Biochemist: The target is a 4Fe-4S ferredoxin-type domain-containing protein from the Asgard group, and the binder is an antibody Fv.

Target sequence: MENQFLQKIIIKAENCTGCRICQMICSLTHTKTVNYSNARIKIEEPYPSIPKITFTSDCVGCGECVSHCLYEALKIEESEE

Starting design: VH: EVQLLESGGDLIQPGGSLRLSCAASGVTLHNYYMSWVRQAPGKGLEWVSIIYIPGNTYYADSVKGRFTISRDNSKNTLYLQMHSLRAEDTAVYYCARALGGNAFDVWGKGTTVTVSS VL: DIVMTQSPSFLSASVGDRVTITCRASQGIFIFLAWYQQKPGKAPKLLIQAADILQSGVPSRFSGSGSGTEFTLTISSLQPEDFATYYCQQSLLKPYTFGQGTKVEIK

Backbone model:
Amino acid sequence: MENQFLQKIIIKAENCTGCRICQMICSLTHTKTVNYSNARIKIEEPYPSIPKITFTSDCVGCGECVSHCLYEALKIEESEE
Amino acid sequence: EVQLLESGGDLIQPGGSLRLSCAASGVTLHNYYMSWVRQAPGKGLEWVSIIYIPGNTYYADSVKGRFTISRDNSKNTLYLQMHSLRAEDTAVYYCARALGGNAFDVWGKGTTVTVSS
Amino acid sequence: DIVMTQSPSFLSASVGDRVTITCRASQGIFIFLAWYQQKPGKAPKLLIQAADILQSGVPSRFSGSGSGTEFTLTISSLQPEDFATYYCQQSLLKPYTFGQGTKVEIK
């Protein structure tokens, strides 16, 4: 029922720098604007803890957030083998 | 040491078909976004196609509908199936591994496709 | 498509010279700019990603800067092995596009 991207995503929040590139590219891809409120991935940085990374129900699994992450905080793995 | 080795390039007539292969060693291909990039003789680099994890595929407009990128995880091999080849498809074809941020950090040596009557 | 324009297309320089190559994007690409070196008959080699992140094994005489639409690759003191063609690439949006190349030749 939920999209397959969300079933396969591996989130390594300990690697996240909080740069929010994933939010910017998500907004740009789906709305042609750069606006955090339009992003379908959310980065919350409760100081001093590790950032909290969540996805909204609008996420369609395009994978652009993963492809633009410079820090391997967002990964997709084929869990077989 | 990560290595990529392309094969399958050939001389072929317009309208023909070829399948390029890229064998990987020292790396598990299905853990990475993998791409084909080509270079026409004496020209610059042109991105051709990329396959995402878990398998979404994307193409340059110049090859869309004619080329298919795929991989066989059991053989650790990336493919580019090419149909309806044209003279402008003549190039060295490189297999490349994409980093996060979509730069290409590992390249094969290339395989040459020549489309000529 | 985002058009990448390099300047100059050709550059003649001596060993020891400081070399600067520029790359302009037709629209903003933030920091998503990579630099490659290519020698004749060889595959490209990634030097820099994300405008200024030097790749492992690349000599520190190479550096990158810029954001938005204008980017620079600098070689602080040119060495004999640096005579090659250099390409920039935007990595923000598909199709990922490359500059036309800058050939650096020995004077």

With residues numbered sequentially along each chain, how does the starting design sit?

Structural biologist: The structures and binding effects all come from computation, not from experiment. VH Tyr33 and Asn102 rest against target Ser67, and VH Gly101 makes a backbone-to-backbone hydrogen bond with it. Target His68 hydrogen-bonds with VH Asn102 and the backbone of VL Leu92. Target Glu64 has a hydrogen bond with VH Tyr52 and a salt bridge with VL Lys94.

Around this polar centre, VL Phe32 lies against target Ile21 and His68, VL Leu92 against target Ile25, and VL Ala50 against target Leu70. VH Ile53 and Pro54 cover target Ile76, and VH His30 meets target Glu78.

Biochemist: I'm thinking about VH G100S. Is it worth it?

Structural biologist: Not for binding on this design; no real change is expected. This CDR-H3 residue only grazes target Ser67, Cys69 and Leu70, as glycine or as serine. VH Tyr52 gains packing against target Cys62 and Gly63, and VH Asn56 bonds to the backbone of target Gly61, but VL Ala50 comes off target Leu70. Those changes may cancel out. The starting design stays.

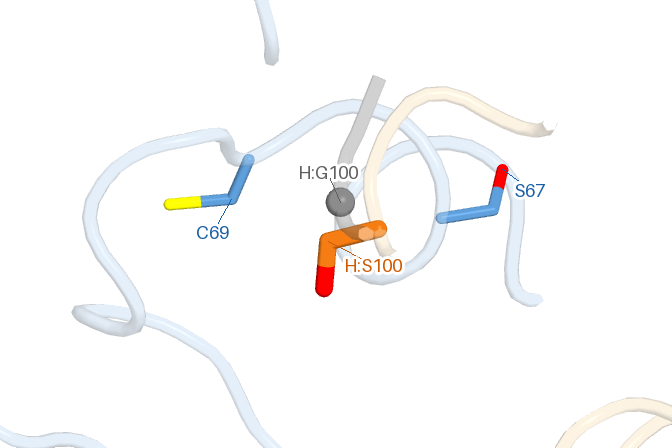
VH G100S with target Ser67 and Cys69, showing the old residue in gray, the new side chain in orange and the target's residues in blue. Dashes in these pictures mark polar contacts in a single prediction; a bond that most other predictions lack is treated as absent in the text.

Biochemist: What's the likely effect of VL I31L?

Structural biologist: A gain in predicted binding. In CDR-L1, isoleucine brushes target Leu70, while leucine brushes both Leu70 and Tyr71. The clearer changes lie elsewhere: VL Phe30 settles against target Ile21, VH Tyr52 against target Gly63, and VH Asn31 bonds to the backbone of target Ser79. VH Asn102 loses its bond to target His68, and VL Leu92 leaves target Ile25. Leucine's shape may let the whole Fv seat better. This becomes the best design so far.

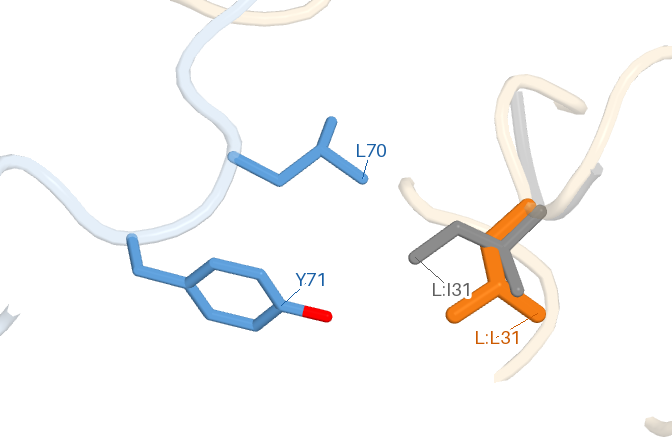
VL I31L with target Leu70 and Tyr71, the old binder laid onto the new pose.

Biochemist: Is complex formation favoured or disfavoured by VL L31E?

Structural biologist: Disfavoured, in the prediction. Glutamate still skims target Leu70 but loses the light touch on Tyr71. A carboxylate is probably a poor neighbour for these largely nonpolar side chains, so leucine stays.

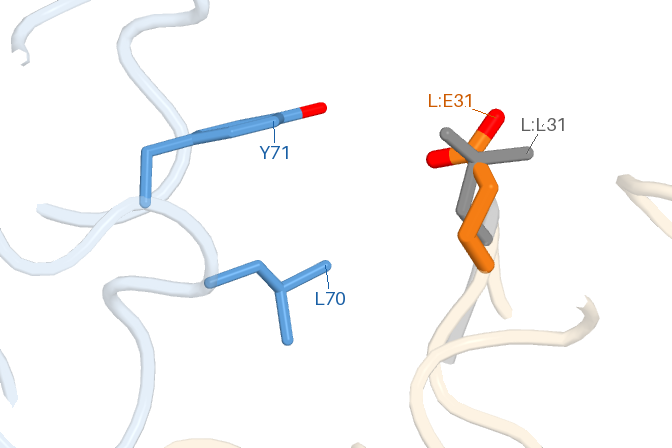
VL L31E beside target Leu70 and Tyr71.

Biochemist: For binding, is the VH N102D variant an upgrade or a downgrade?

Structural biologist: A predicted downgrade. In the best design so far, this CDR-H3 asparagine only grazes target Ser67 and His68. Aspartate makes a hydrogen bond to that serine, but the bond may not repay the cost of drawing a charge out of water. Asparagine is kept.

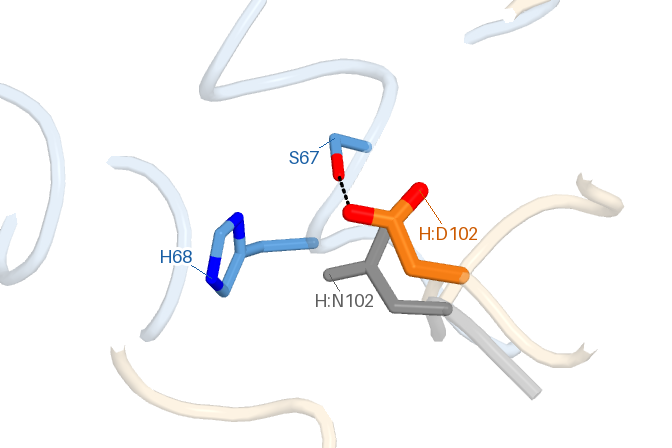
VH N102D beside target Ser67 and His68.

Biochemist: True or false: VH N56I makes the Fv a weaker binder.

Structural biologist: True, it is predicted to weaken. The CDR-H2 asparagine hydrogen-bonds to the backbone of target Cys62. Isoleucine lies against the same residue, but its side chain cannot make that bond. This stretch of target loop seems to suit a polar partner, and the swap is dropped.

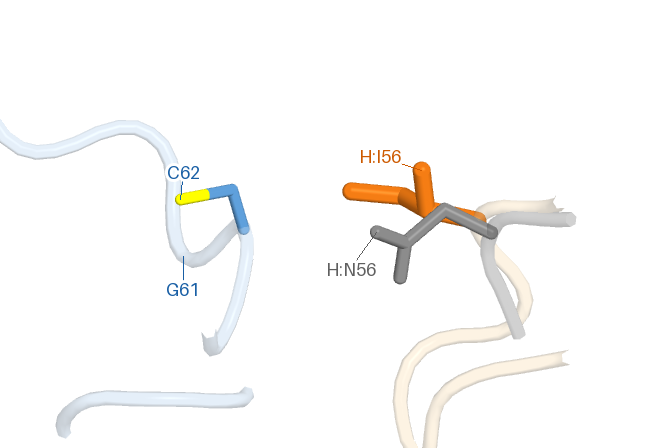
VH N56I beside target Gly61 and Cys62.

Biochemist: Would VH N102S be worth making?

Structural biologist: Probably not; binding is predicted to fall sharply. Asparagine lightly touches target Ser67 and His68, whereas the serine variant cannot be placed reliably on the target. That leaves no new contacts to explain the loss. Asparagine stays.

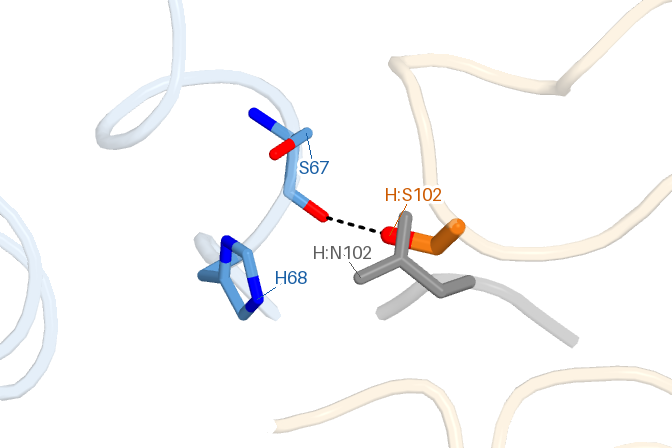
VH N102S with target Ser67 and His68.

Biochemist: What should I expect from VL F30L?

Structural biologist: A loss in modelled binding. The CDR-L1 phenylalanine rests on target Ile21 and Met24, and so does leucine. With the partners unchanged, my inference is that the broad ring covers this hydrophobic helix surface better. Phenylalanine remains.

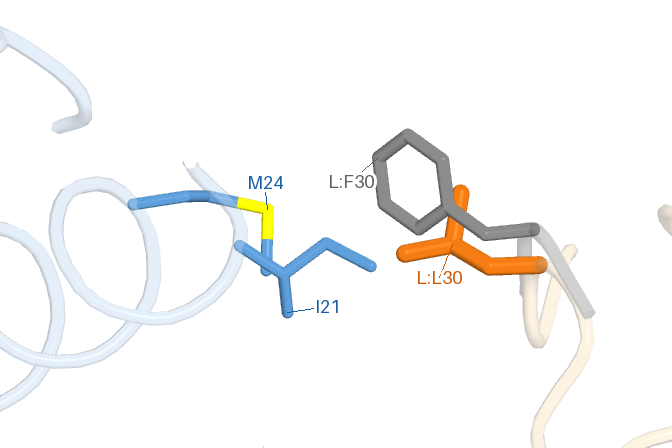
VL F30L beside target Ile21 and Met24.

Biochemist: With VL Leu31 in place, does VH G100S favour or disfavour the complex?

Structural biologist: It is computed to favour it. Glycine grazes target Val66, Ser67 and Cys69, and serine adds a light touch on target Leu70. Serine may also steady CDR-H3, being less flexible than glycine. The same swap was neutral on the starting design, so its value appears to depend on the seating that comes with VL I31L. The best design so far is now VL I31L + VH G100S.

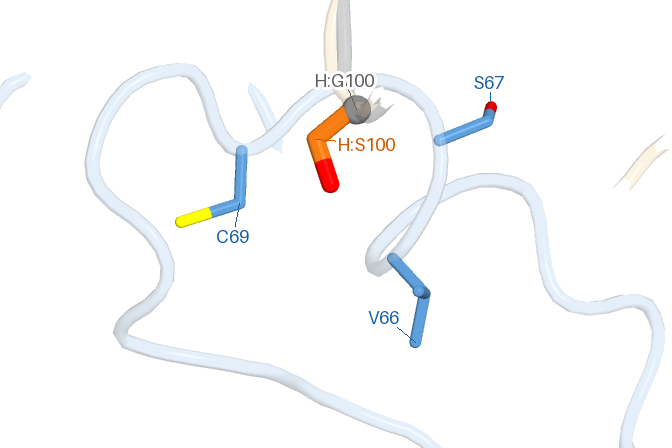
VH G100S beside target Val66, Ser67 and Cys69.

Biochemist: Is VH F104M an upgrade or a downgrade?

Structural biologist: A downgrade for predicted binding. Neither residue keeps a steady contact with the target, yet VH Asn56 loses its bond to the backbone of target Cys62. The ring may support the base of CDR-H3 from within the Fv, and it is retained.

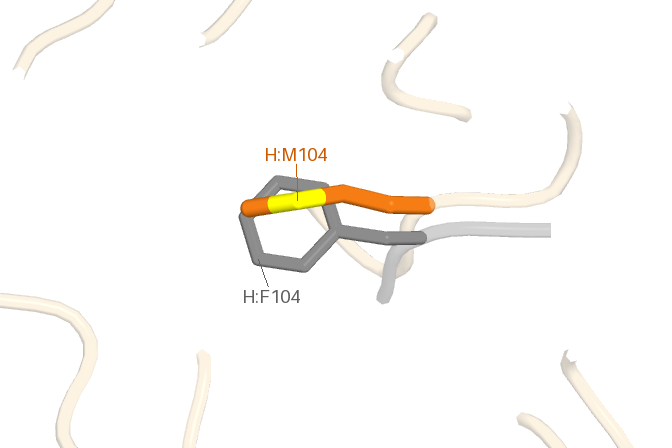
VH F104M, with no target residue close enough to be drawn.

Biochemist: True or false: VL L92I weakens binding.

Structural biologist: True, and the predicted loss is large. This CDR-L3 position keeps its backbone bond to target His68. Farther away, VH His30 gains contact with target Ser79, but VH Pro54 leaves target Ile76 and VH Asn56 loses its bond to target Cys62. Isoleucine branches closer to the backbone, which might tilt the Fv. Leucine stays.

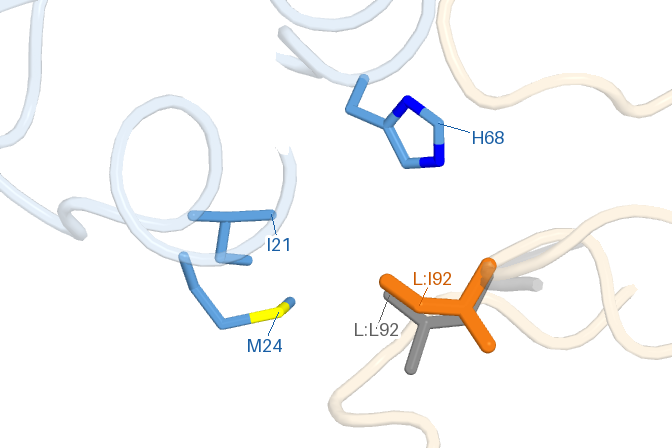
VL L92I with target Ile21, Met24 and His68.

Biochemist: How about VH N102Y? Worth it?

Structural biologist: Probably not; a steep fall in binding is predicted. In place of asparagine's light contact with target Ser67 and His68, there is no trustworthy bound arrangement. Tyrosine may be too bulky, but the smaller serine and similarly sized aspartate also lose. That suggests both the size and the neutral amide of asparagine matter, and it is kept.

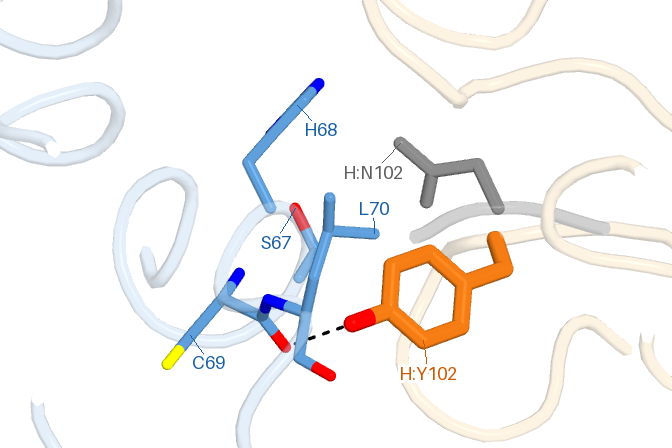
VH N102Y with target Ser67, His68, Cys69 and Leu70.

Biochemist: What's the likely effect of VL F30L now that VH Ser100 is present?

Structural biologist: Again a predicted loss. Phenylalanine covers target Ile21 and Met24, while leucine here holds only Ile21. VH Pro54 also slips off target Ile76, and VH Asn56 loses its bond to target Cys62. The ring is preferred in both backgrounds and stays.

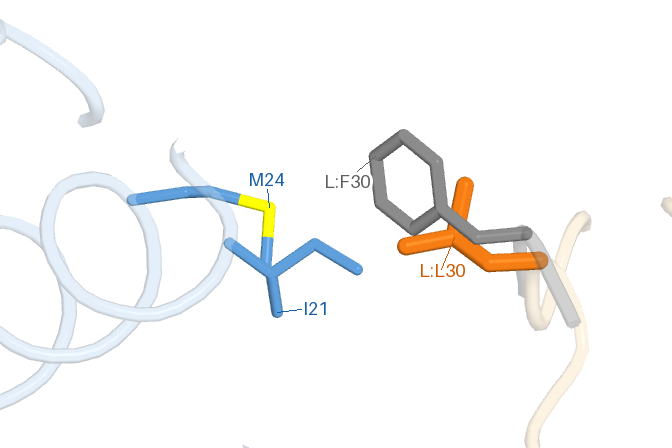
VL F30L with target Ile21 and Met24.

Biochemist: Is complex formation favoured or disfavoured by VL D52S?

Structural biologist: Favoured, according to the prediction. Neither aspartate nor serine at this CDR-L2 position has a lasting contact with the target, so the contacts don't explain the gain. Removing a negative charge might ease the approach to a somewhat acidic target. The swap joins the best design so far.

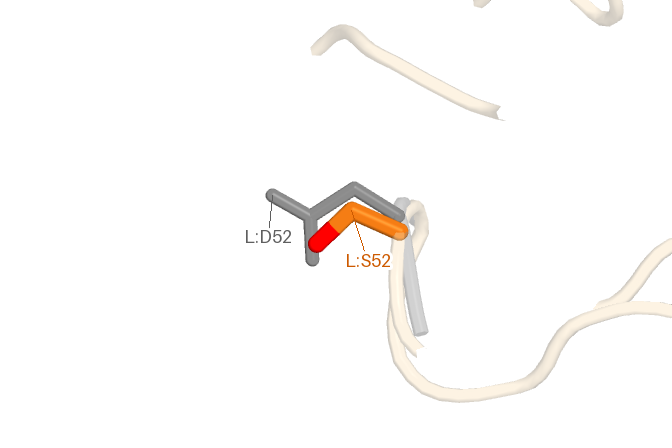
VL D52S, with no target residue near enough to be drawn.

Biochemist: Upgrade or downgrade for VH Y32M?

Structural biologist: A large downgrade in computed binding. The CDR-H1 tyrosine only brushes target Glu78. Methionine loses that touch, and VH Pro54 comes away from target Ile76. So slight a contact hardly accounts for the drop; perhaps the ring braces the surrounding loops. Tyrosine remains.

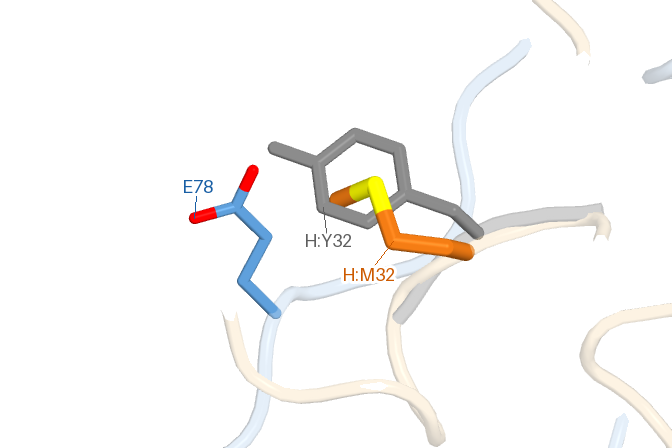
VH Y32M with target Glu78.

Biochemist: True or false: VL F32I gives a weaker binder.

Structural biologist: True, it is predicted to be far weaker. This CDR-L1 phenylalanine lies against target Ile21, His68 and Leu70 at once, and with isoleucine no dependable pose emerges. A shorter, branched side chain probably cannot span those residues. The swap is not kept.

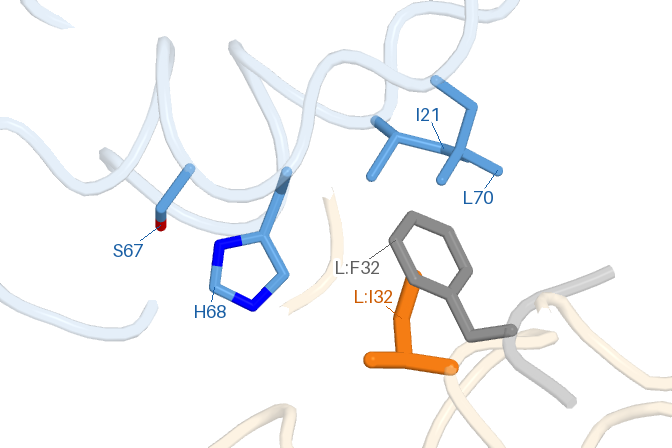
VL F32I with target Ile21, Ser67, His68 and Leu70.

Biochemist: I'm thinking about VL F32K. Worth it?

Structural biologist: Probably not; binding is expected to drop heavily. The ring's packing against target Ile21, His68 and Leu70 again gives way to an uncertain placement. Lysine has length and isoleucine is hydrophobic, but neither offers the flat aromatic face this site seems to need. Phenylalanine stays.

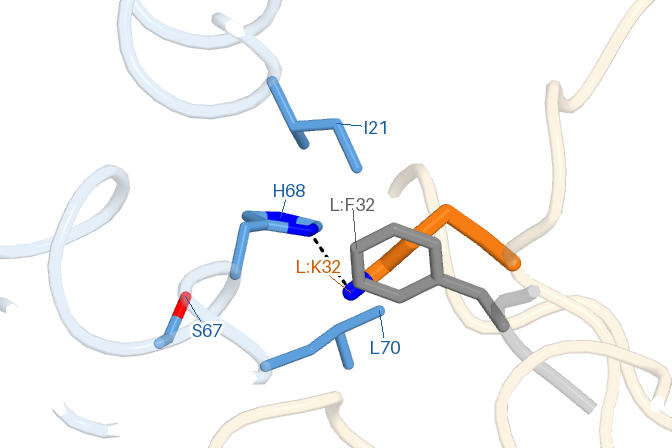
VL F32K with target Ile21, Ser67, His68 and Leu70.

Biochemist: Which design comes out best overall?

Structural biologist: VH G100S + VL I31L + VL D52S. It is predicted to bind far better than the start, with moderate confidence in the modelled interface. In that model, VH Ser100 hydrogen-bonds to the backbone of target Val66 and Cys69, which it only grazed when introduced.

Final design: VH: EVQLLESGGDLIQPGGSLRLSCAASGVTLHNYYMSWVRQAPGKGLEWVSIIYIPGNTYYADSVKGRFTISRDNSKNTLYLQMHSLRAEDTAVYYCARALSGNAFDVWGKGTTVTVSS VL: DIVMTQSPSFLSASVGDRVTITCRASQGIFLFLAWYQQKPGKAPKLLIQAASILQSGVPSRFSGSGSGTEFTLTISSLQPEDFATYYCQQSLLKPYTFGQGTKVEIK

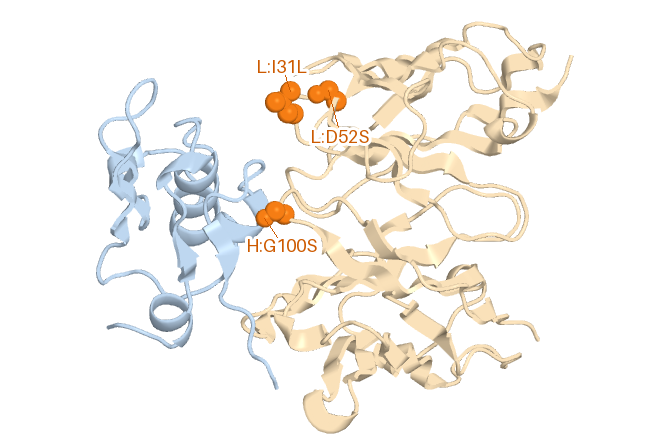
The whole final complex, with the target in pale blue, the binder in pale orange and the side chains that differ from the start as orange spheres.

Biochemist: So what does this target want from a binder?

Structural biologist: The predictions favour aromatic rings on its hydrophobic surface: VL Phe30 over target Ile21 and Met24, and especially VL Phe32 across target Ile21, His68 and Leu70. Along the target's backbone they favour small, neutral hydrogen-bonding side chains: VH Asn56 at target Cys62 and, once VL Leu31 is present, VH Ser100 at target Val66 and Cys69.

The final model also has VH Tyr52 and VL Lys94 on target Glu64, VH Tyr33 and Gly101 on target Ser67, VH Ile53 and Pro54 on target Ile76, and VH His30 and Asn31 along the target's tail, though no swap tests these.

The predictions argue against acidic side chains at VL 31, VL 52 and VH 102, and against isoleucine at VH 56 or VL 92. They also favour keeping VH Tyr32, Asn102 and Phe104, which touch the target lightly or not at all, yet lose predicted binding with every replacement tried.